Designing a minibinder against a DUF3168 protein

The target is a DUF3168 domain-containing protein from Nitrosomonadaceae.

Target sequence: MSALSTRMNAIQAALAAMVPARIVTRSLKDFASRPLSELKEGIYTVLSASEGGYSHYLGGMTRDGEHRVLVVGQIAVAETSEPSATEDAEGLMIDEIKAFTRALPPELGSLTLTDWRQSQQLDHPYGWVTFDMTLREG

Starting binder sequence: QILSKDDKAARQSIELYYAIFIMYGLGNDDDDDDDDSASFLSRIYKKYLELKSSYQKKMEERRQ

The predicted pose of the binder on its target:
Amino acid sequence: MSALSTRMNAIQAALAAMVPARIVTRSLKDFASRPLSELKEGIYTVLSASEGGYSHYLGGMTRDGEHRVLVVGQIAVAETSEPSATEDAEGLMIDEIKAFTRALPPELGSLTLTDWRQSQQLDHPYGWVTFDMTLREG
Amino acid sequence: QILSKDDKAARQSIELYYAIFIMYGLGNDDDDDDDDSASFLSRIYKKYLELKSSYQKKMEERRQ
Repeated sequence: MSALSTRMNAIQAALAAMVPARIVTRSLKDFASRPLSELKEGIYTVLSASEGGYSHYLGGMTRDGEHRVLVVGQIAVAETSEPSATEDAEGLMIDEIKAFTRALPPELGSLTLTDWRQSQQLDHPYGWVTFDMTLREG
Repeated sequence: QILSKDDKAARQSIELYYAIFIMYGLGNDDDDDDDDSASFLSRIYKKYLELKSSYQKKMEERRQ
């Protein structure tokens, strides 16, 4: 198993431990490919995007770089609810991910949440949040 | 025409993949210029195009 896969599995496991009511996966799928029962529990997908910023210090010392990690939250609310219910459900996901970045096991490094975006109540009863994060090994 | 739940799920998938594509491309800082990012963006954009094309085809088939 690659070092990348080991790292990503560890991030997935850490998030799953913090949010046991959610489904945490590494496989990005569209809404039509997600069972509604899982969408109602809420699904986080953890994705590796890139790593960069490699540099040398002090005569050849090597830095591991900054690993850009994305998390995609997908959720469905009750069809009879108001469109704002998708925003409220997305808000809970935002709180959970903010807490996760503060509680990441130190052996995995340090996560910084740099940006998030949400569906803005489009196409209720489905909602989503995207999280852009940087992981630095500690 | 009233959109079904399946139609709304398809539209949300299109919007989600587009948002991932934009977020990744707009998450610029001094350290995000590596070659692996181009491959990831290309895969996300390809999936977005596939979802959009499939949706548009279904909508065209329903116009009759």

All structures and outcomes here are computed predictions, not measurements.

Round 1. With the starting binder as the reference, does changing its leucine 16 to histidine give a better, worse or equivalent binder?

Result: Worse, by prediction. Leu16 nestles among target Phe31, Val72, Gln74 and Trp128, whereas the variant cannot be placed reliably. This largely nonpolar patch probably suits a polar ring poorly.

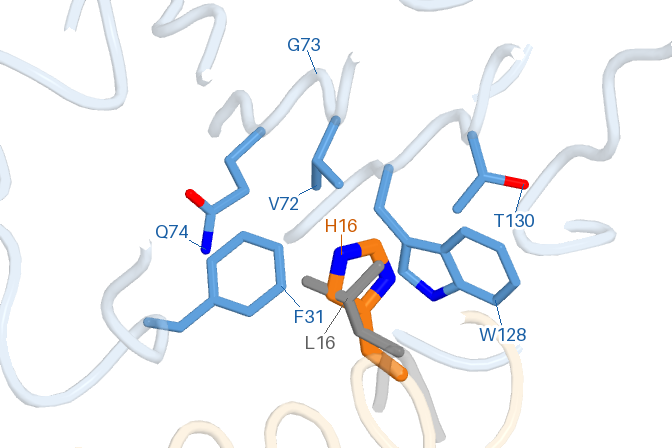
Leucine 16 to histidine, with the old side chain gray, the new one orange, and target residues including Phe31, Val72 and Trp128 blue. In every panel, a dashed line is a polar contact in that particular model; some don't hold up in repeat predictions, and the text doesn't count them.

Round 2. Does the glutamine 56 to glutamate variant outperform the reference?

Result: No, predicted binding is on par. Neither residue makes a lasting target contact from this spot in the second helix.

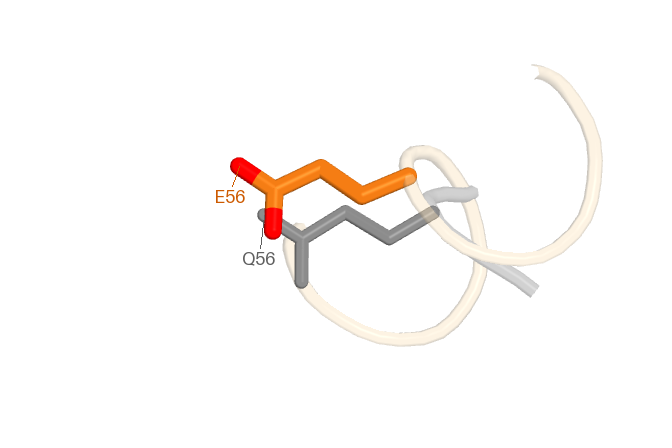
Glutamine 56 to glutamate, with no target residue near enough to draw.

Round 3. What do lysine 8 to arginine and aspartate 34 to glutamate do to binding?

Result: They leave predicted binding about the same. Arg8 keeps lysine's contacts with target His124 and Tyr126 and adds a salt bridge to target Glu79, without evident benefit. Binder loop residue 34 loses a faint contact with target Glu51.

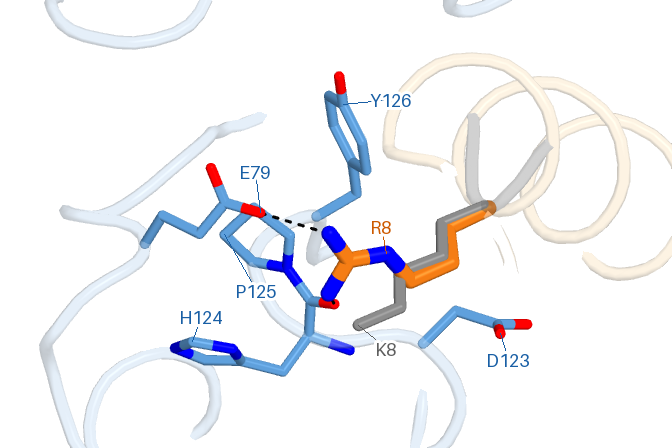
Lysine 8 to arginine, beside target Glu79, His124 and Tyr126.

Round 4. Good or bad for binding: glutamate 15 to asparagine with leucine 26 to lysine?

Result: Good, with a large predicted gain, and both changes enter the reference. Glu15 only grazes target Trp128, while Asn15 hydrogen bonds to target Asp123, perhaps also relieving repulsion between two acids. In the binder's loop, Lys26 replaces a glancing contact with target Arg117 by a nearby like charge. Asn15 looks the likelier contributor, but neither change is tested alone.

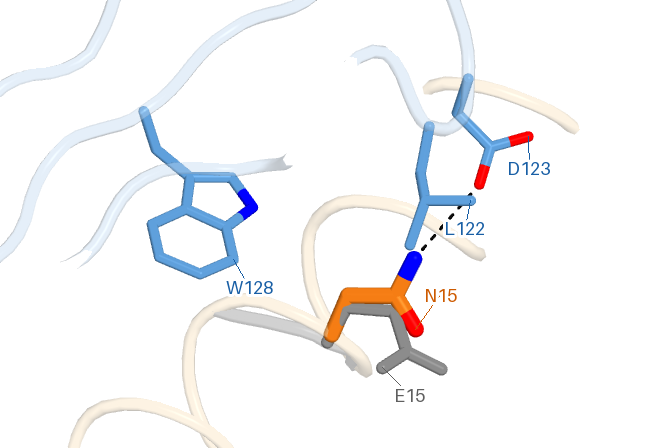
Glutamate 15 to asparagine, beside target Leu122, Asp123 and Trp128.

Round 5. Better, worse or equivalent: alanine 9 to tryptophan, leucine 16 to tyrosine and serine 37 to lysine?

Result: Predicted to be far worse, with no dependable binding arrangement. In the reference, Ala9 rests on target Tyr126, Leu16 fills the nonpolar patch, and Ser37 skims target Ala49 and Ser50. The two large rings may crowd the interface, though the blame cannot be divided.

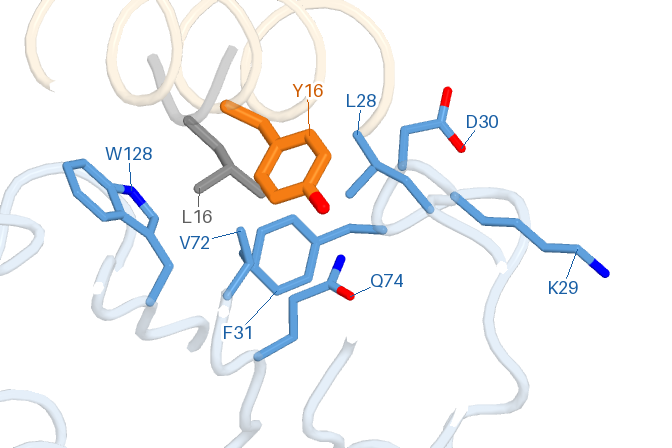
Leucine 16 to tyrosine, among target Phe31, Val72, Gln74 and Trp128.

Round 6. Does serine 13 to tyrosine improve on the reference?

Result: No, it is predicted to underperform badly. Ser13 lies against target Asp30 and hydrogen bonds to the backbone of target Phe31. The variant has no convincing fit, suggesting that tyrosine is too bulky for so close an approach.

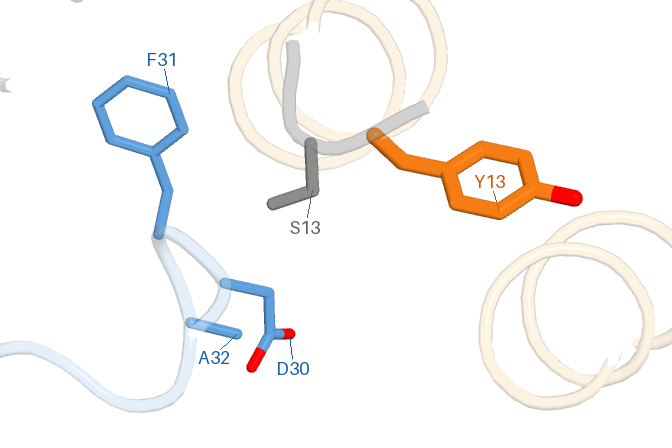
Serine 13 to tyrosine, overlaid on the reference pose near target Asp30, Phe31 and Ala32.

Round 7. How does alanine 9 to phenylalanine affect binding?

Result: It severely impairs predicted binding, leaving the binder's placement uncertain. Ala9's methyl group meets target Tyr126, apparently with no room for a ring. The tryptophan in round 5 fits the same explanation.

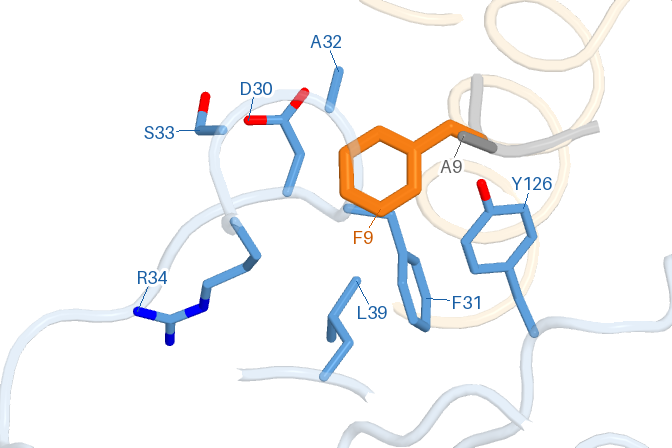
Alanine 9 to phenylalanine, overlaid on the reference pose near target Phe31, Arg34 and Tyr126.

Round 8. Good or bad for binding: lysine 8 to arginine with arginine 11 to glutamate?

Result: Very bad in the prediction, and no trustworthy complex emerges. Lys8 leans on target Tyr126, and Arg11 forms a salt bridge with target Asp123. Since Arg8 is tolerated in round 3, the likelier cause is Glu11 turning attraction into repulsion.

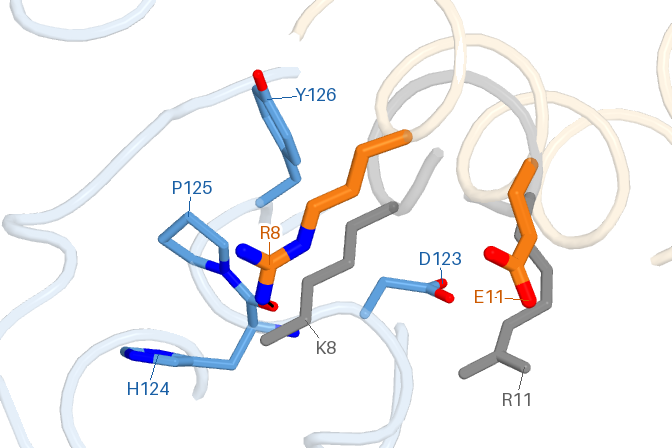
Lysine 8 to arginine and arginine 11 to glutamate, near target Asp123 and Tyr126.

Round 9. Do alanine 19 to valine, methionine 23 to arginine and isoleucine 44 to alanine make a better, worse or equivalent binder?

Result: A much worse one, as modelled, with no settled position. In the reference, Ala19 touches target Trp128, Met23 lies across target Thr130, Phe131 and Asp132, and Ile44 brushes target Leu28. Crowding at 19, a charge at 23 or looser packing within the binder at 44 could each contribute.

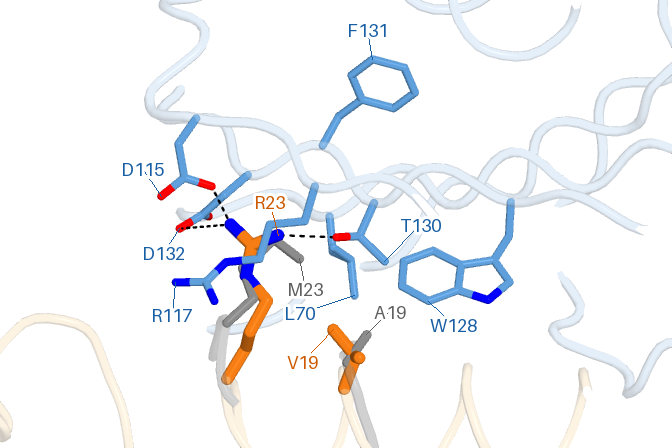
Methionine 23 to arginine and alanine 19 to valine, near target Arg117, Trp128 and Thr130.

Round 10. Does a variant with lysine 5 to asparagine, leucine 16 to asparagine and tyrosine 17 to isoleucine outperform the reference?

Result: No, predicted binding falls far short, and its geometry is unresolved. The changes remove Lys5's salt bridge to target Glu79, Leu16's nonpolar packing, and Tyr17's ring against target Leu28 and Asp30. Round 1 makes the loss of leucine a plausible part of the cause.

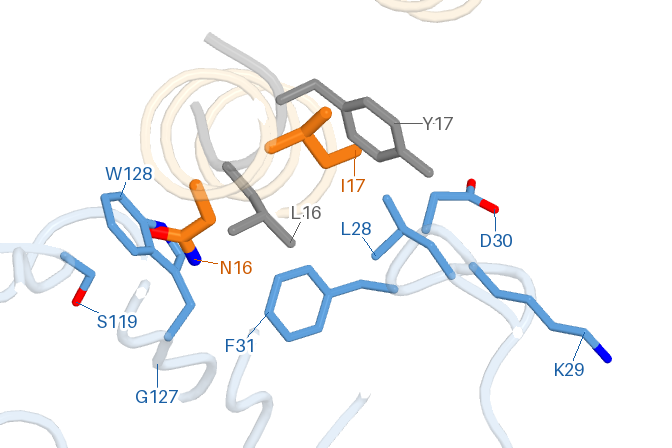
Leucine 16 to asparagine and tyrosine 17 to isoleucine, overlaid on the reference pose near target Leu28, Phe31 and Trp128.

Round 11. What do tyrosine 17 to phenylalanine and isoleucine 20 to methionine do to binding?

Result: Computed binding is essentially unchanged. Phe17 still meets target Leu28 and Asp30, so the hydroxyl seems dispensable. Met20 keeps isoleucine's contact with target Val72 and also reaches target Leu28.

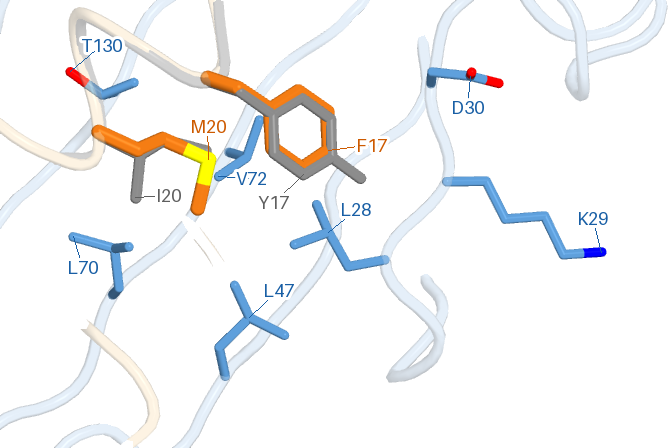
Isoleucine 20 to methionine and tyrosine 17 to phenylalanine, near target Leu28, Asp30 and Val72.

Round 12. Good or bad for binding: lysine 5 to leucine?

Result: Good, by prediction, and Leu5 joins the reference. Early in the first helix, Lys5 touches target Leu36 and Tyr126 and pairs with target Glu79. Leu5 instead rests against target Glu79 and Pro125. Nonpolar packing may be worth more here than a salt bridge competing with water.

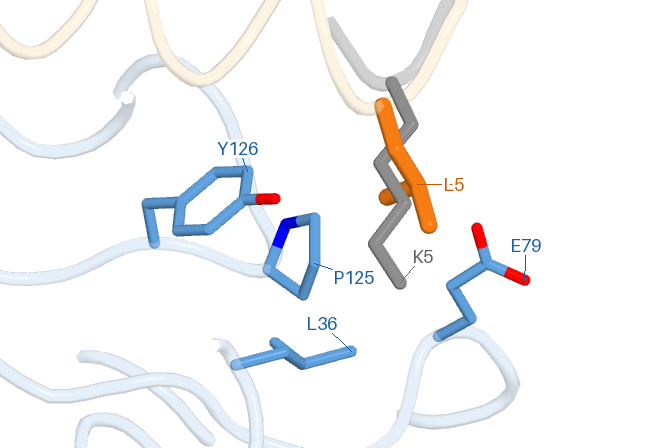
Lysine 5 to leucine, beside target Leu36, Glu79, Pro125 and Tyr126.

Round 13. Better, worse or equivalent: lysine 8 to methionine with tyrosine 17 to proline?

Result: Far worse in the model, with no reliable docking. Lys8 hydrogen bonds to the backbone of target His124, which methionine's side chain cannot mimic. Proline removes the ring against target Leu28 and Asp30 and probably distorts the first helix. Either change could matter.

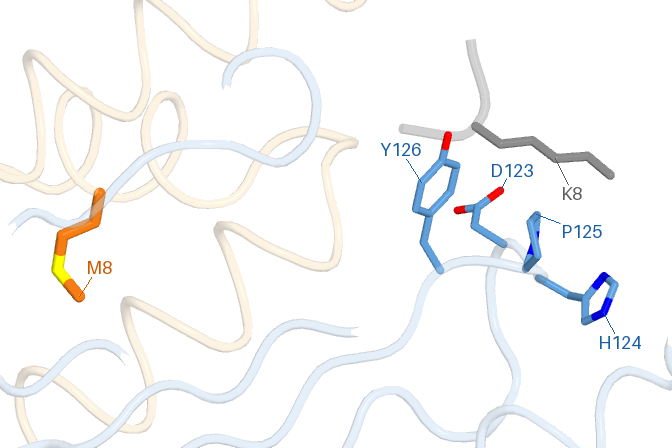
Lysine 8 to methionine, overlaid on the reference pose near target His124, Pro125 and Tyr126.

Round 14. Do aspartate 6 to glutamate and isoleucine 22 to glutamate improve on the reference?

Result: No, expected binding is comparable. Neither original residue holds a target contact. Glu6 gains none, and Glu22 only just reaches target Arg117.

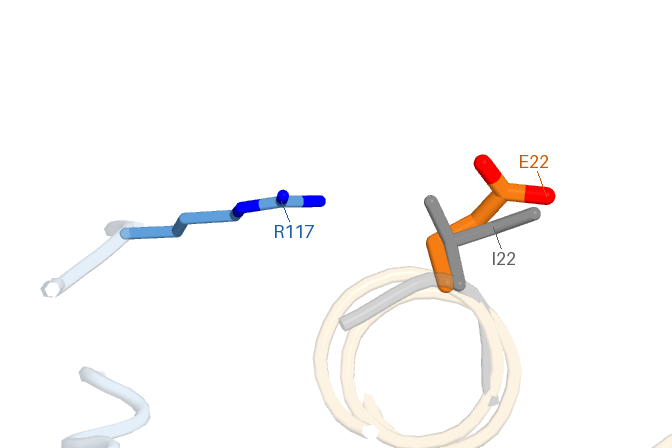
Isoleucine 22 to glutamate, beside target Arg117.

Round 15. How do isoleucine 22 to glutamate, aspartate 34 to asparagine and serine 37 to arginine affect binding?

Result: Predicted binding hardly moves. Glu22 again grazes target Arg117, and Asn34 turns a faint contact with target Glu51 into a hydrogen bond to its backbone. Ser37 skims target Ser50, whereas Arg37 approaches the like charge of target Arg68. These effects may cancel, or all be small.

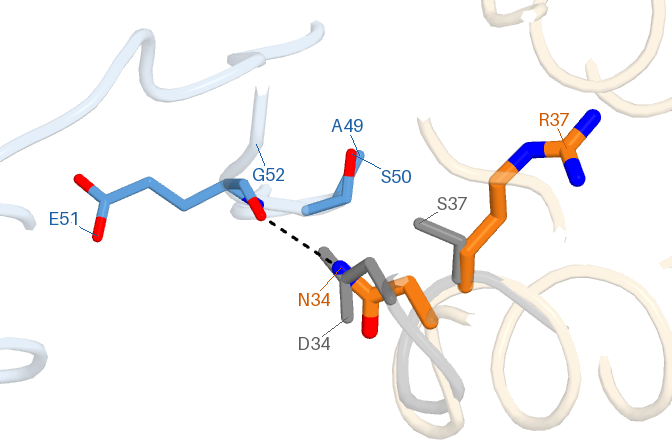
Aspartate 34 to asparagine and serine 37 to arginine, near target Ser50 and Glu51.

Round 16. Good or bad for binding: leucine 5 to lysine, asparagine 15 to glutamate and isoleucine 22 to glutamate?

Result: Bad, as computed. Lys5 and Glu22 form salt bridges with target Glu79 and Arg117, respectively, but Leu5's contact with target Pro125 and Asn15's hydrogen bond to target Asp123 disappear. Undoing those two earlier changes apparently costs more than the charge pairs return.

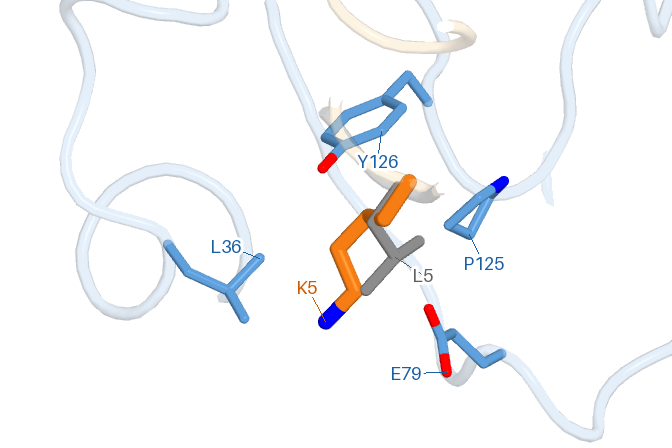
Leucine 5 to lysine, beside target Glu79, Pro125 and Tyr126.

Round 17. Better, worse or equivalent: glutamine 12 to alanine, tyrosine 24 to alanine and serine 37 to arginine?

Result: Predicted to be better, and all three are kept. Ala12 still touches target Phe31, Asp123 and Tyr126 but gives up glutamine's hydrogen bonds. Ala24 trades packing against target Ala49 and Arg68 for a hydrogen bond from its own backbone to that arginine. Arg37 settles against target Ser50, though near the positive charge of Arg68. Elsewhere, binder Leu5 gains contact with target Tyr126, while binder Lys8 and Arg11 each gain and lose contacts. These mixed shifts do not clearly explain the improvement.

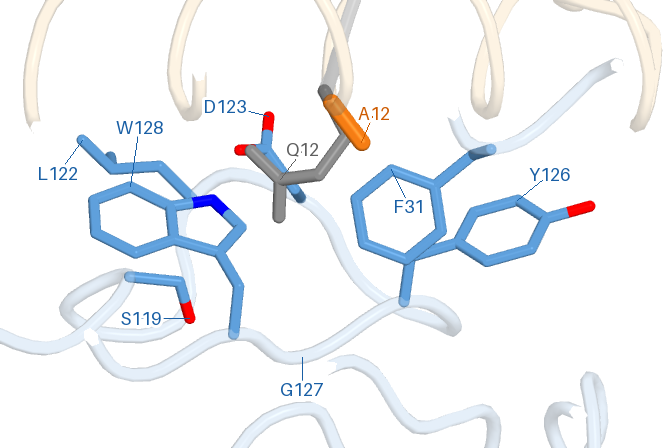
Glutamine 12 to alanine, among target Phe31, Asp123, Tyr126 and Trp128.

The round 17 design is the best overall, carrying Leu5, Ala12, Asn15, Ala24, Lys26 and Arg37. Its interface is modelled with confidence, and it is predicted to bind far better than the start.

Final binder sequence: QILSLDDKAARASINLYYAIFIMAGKGNDDDDDDDDRASFLSRIYKKYLELKSSYQKKMEERRQ

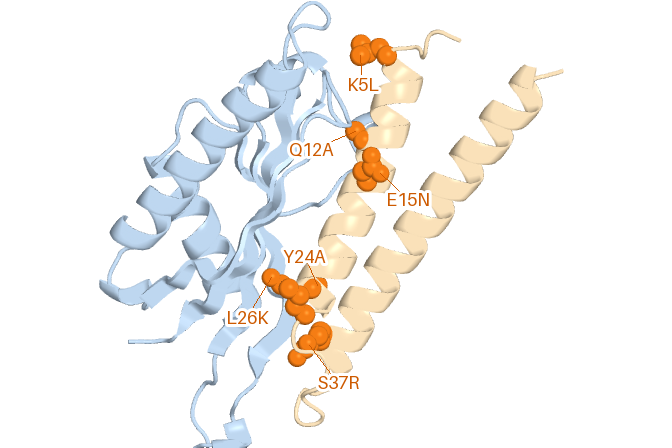
The final complex, with the target pale blue, the binder pale orange, and side chains that differ from the start as orange spheres.

Against this target, the predictions favor an interface carried mainly by the binder's first helix. Its nonpolar anchors are Leu16 in the target's Phe31, Val72 and Trp128 patch, Met23 across the target's strands, and Leu5 beside target Pro125. An aromatic ring at binder position 17 and isoleucine or methionine at 20 also fit. Small side chains suit binder positions 9 and 13. Alanine at 12 and 24 and a neutral hydrogen bond donor at 15, facing target Asp123, are favored too, though only tested alongside other changes.

The predictions argue against rings at binder positions 9 and 13 and against replacing Leu16 with a polar residue. Less certainly, they disfavor an acid at 11, proline at 17 and arginine at 23. Added salt bridges to target Glu79 or Arg117 bring no evident gain in predicted binding.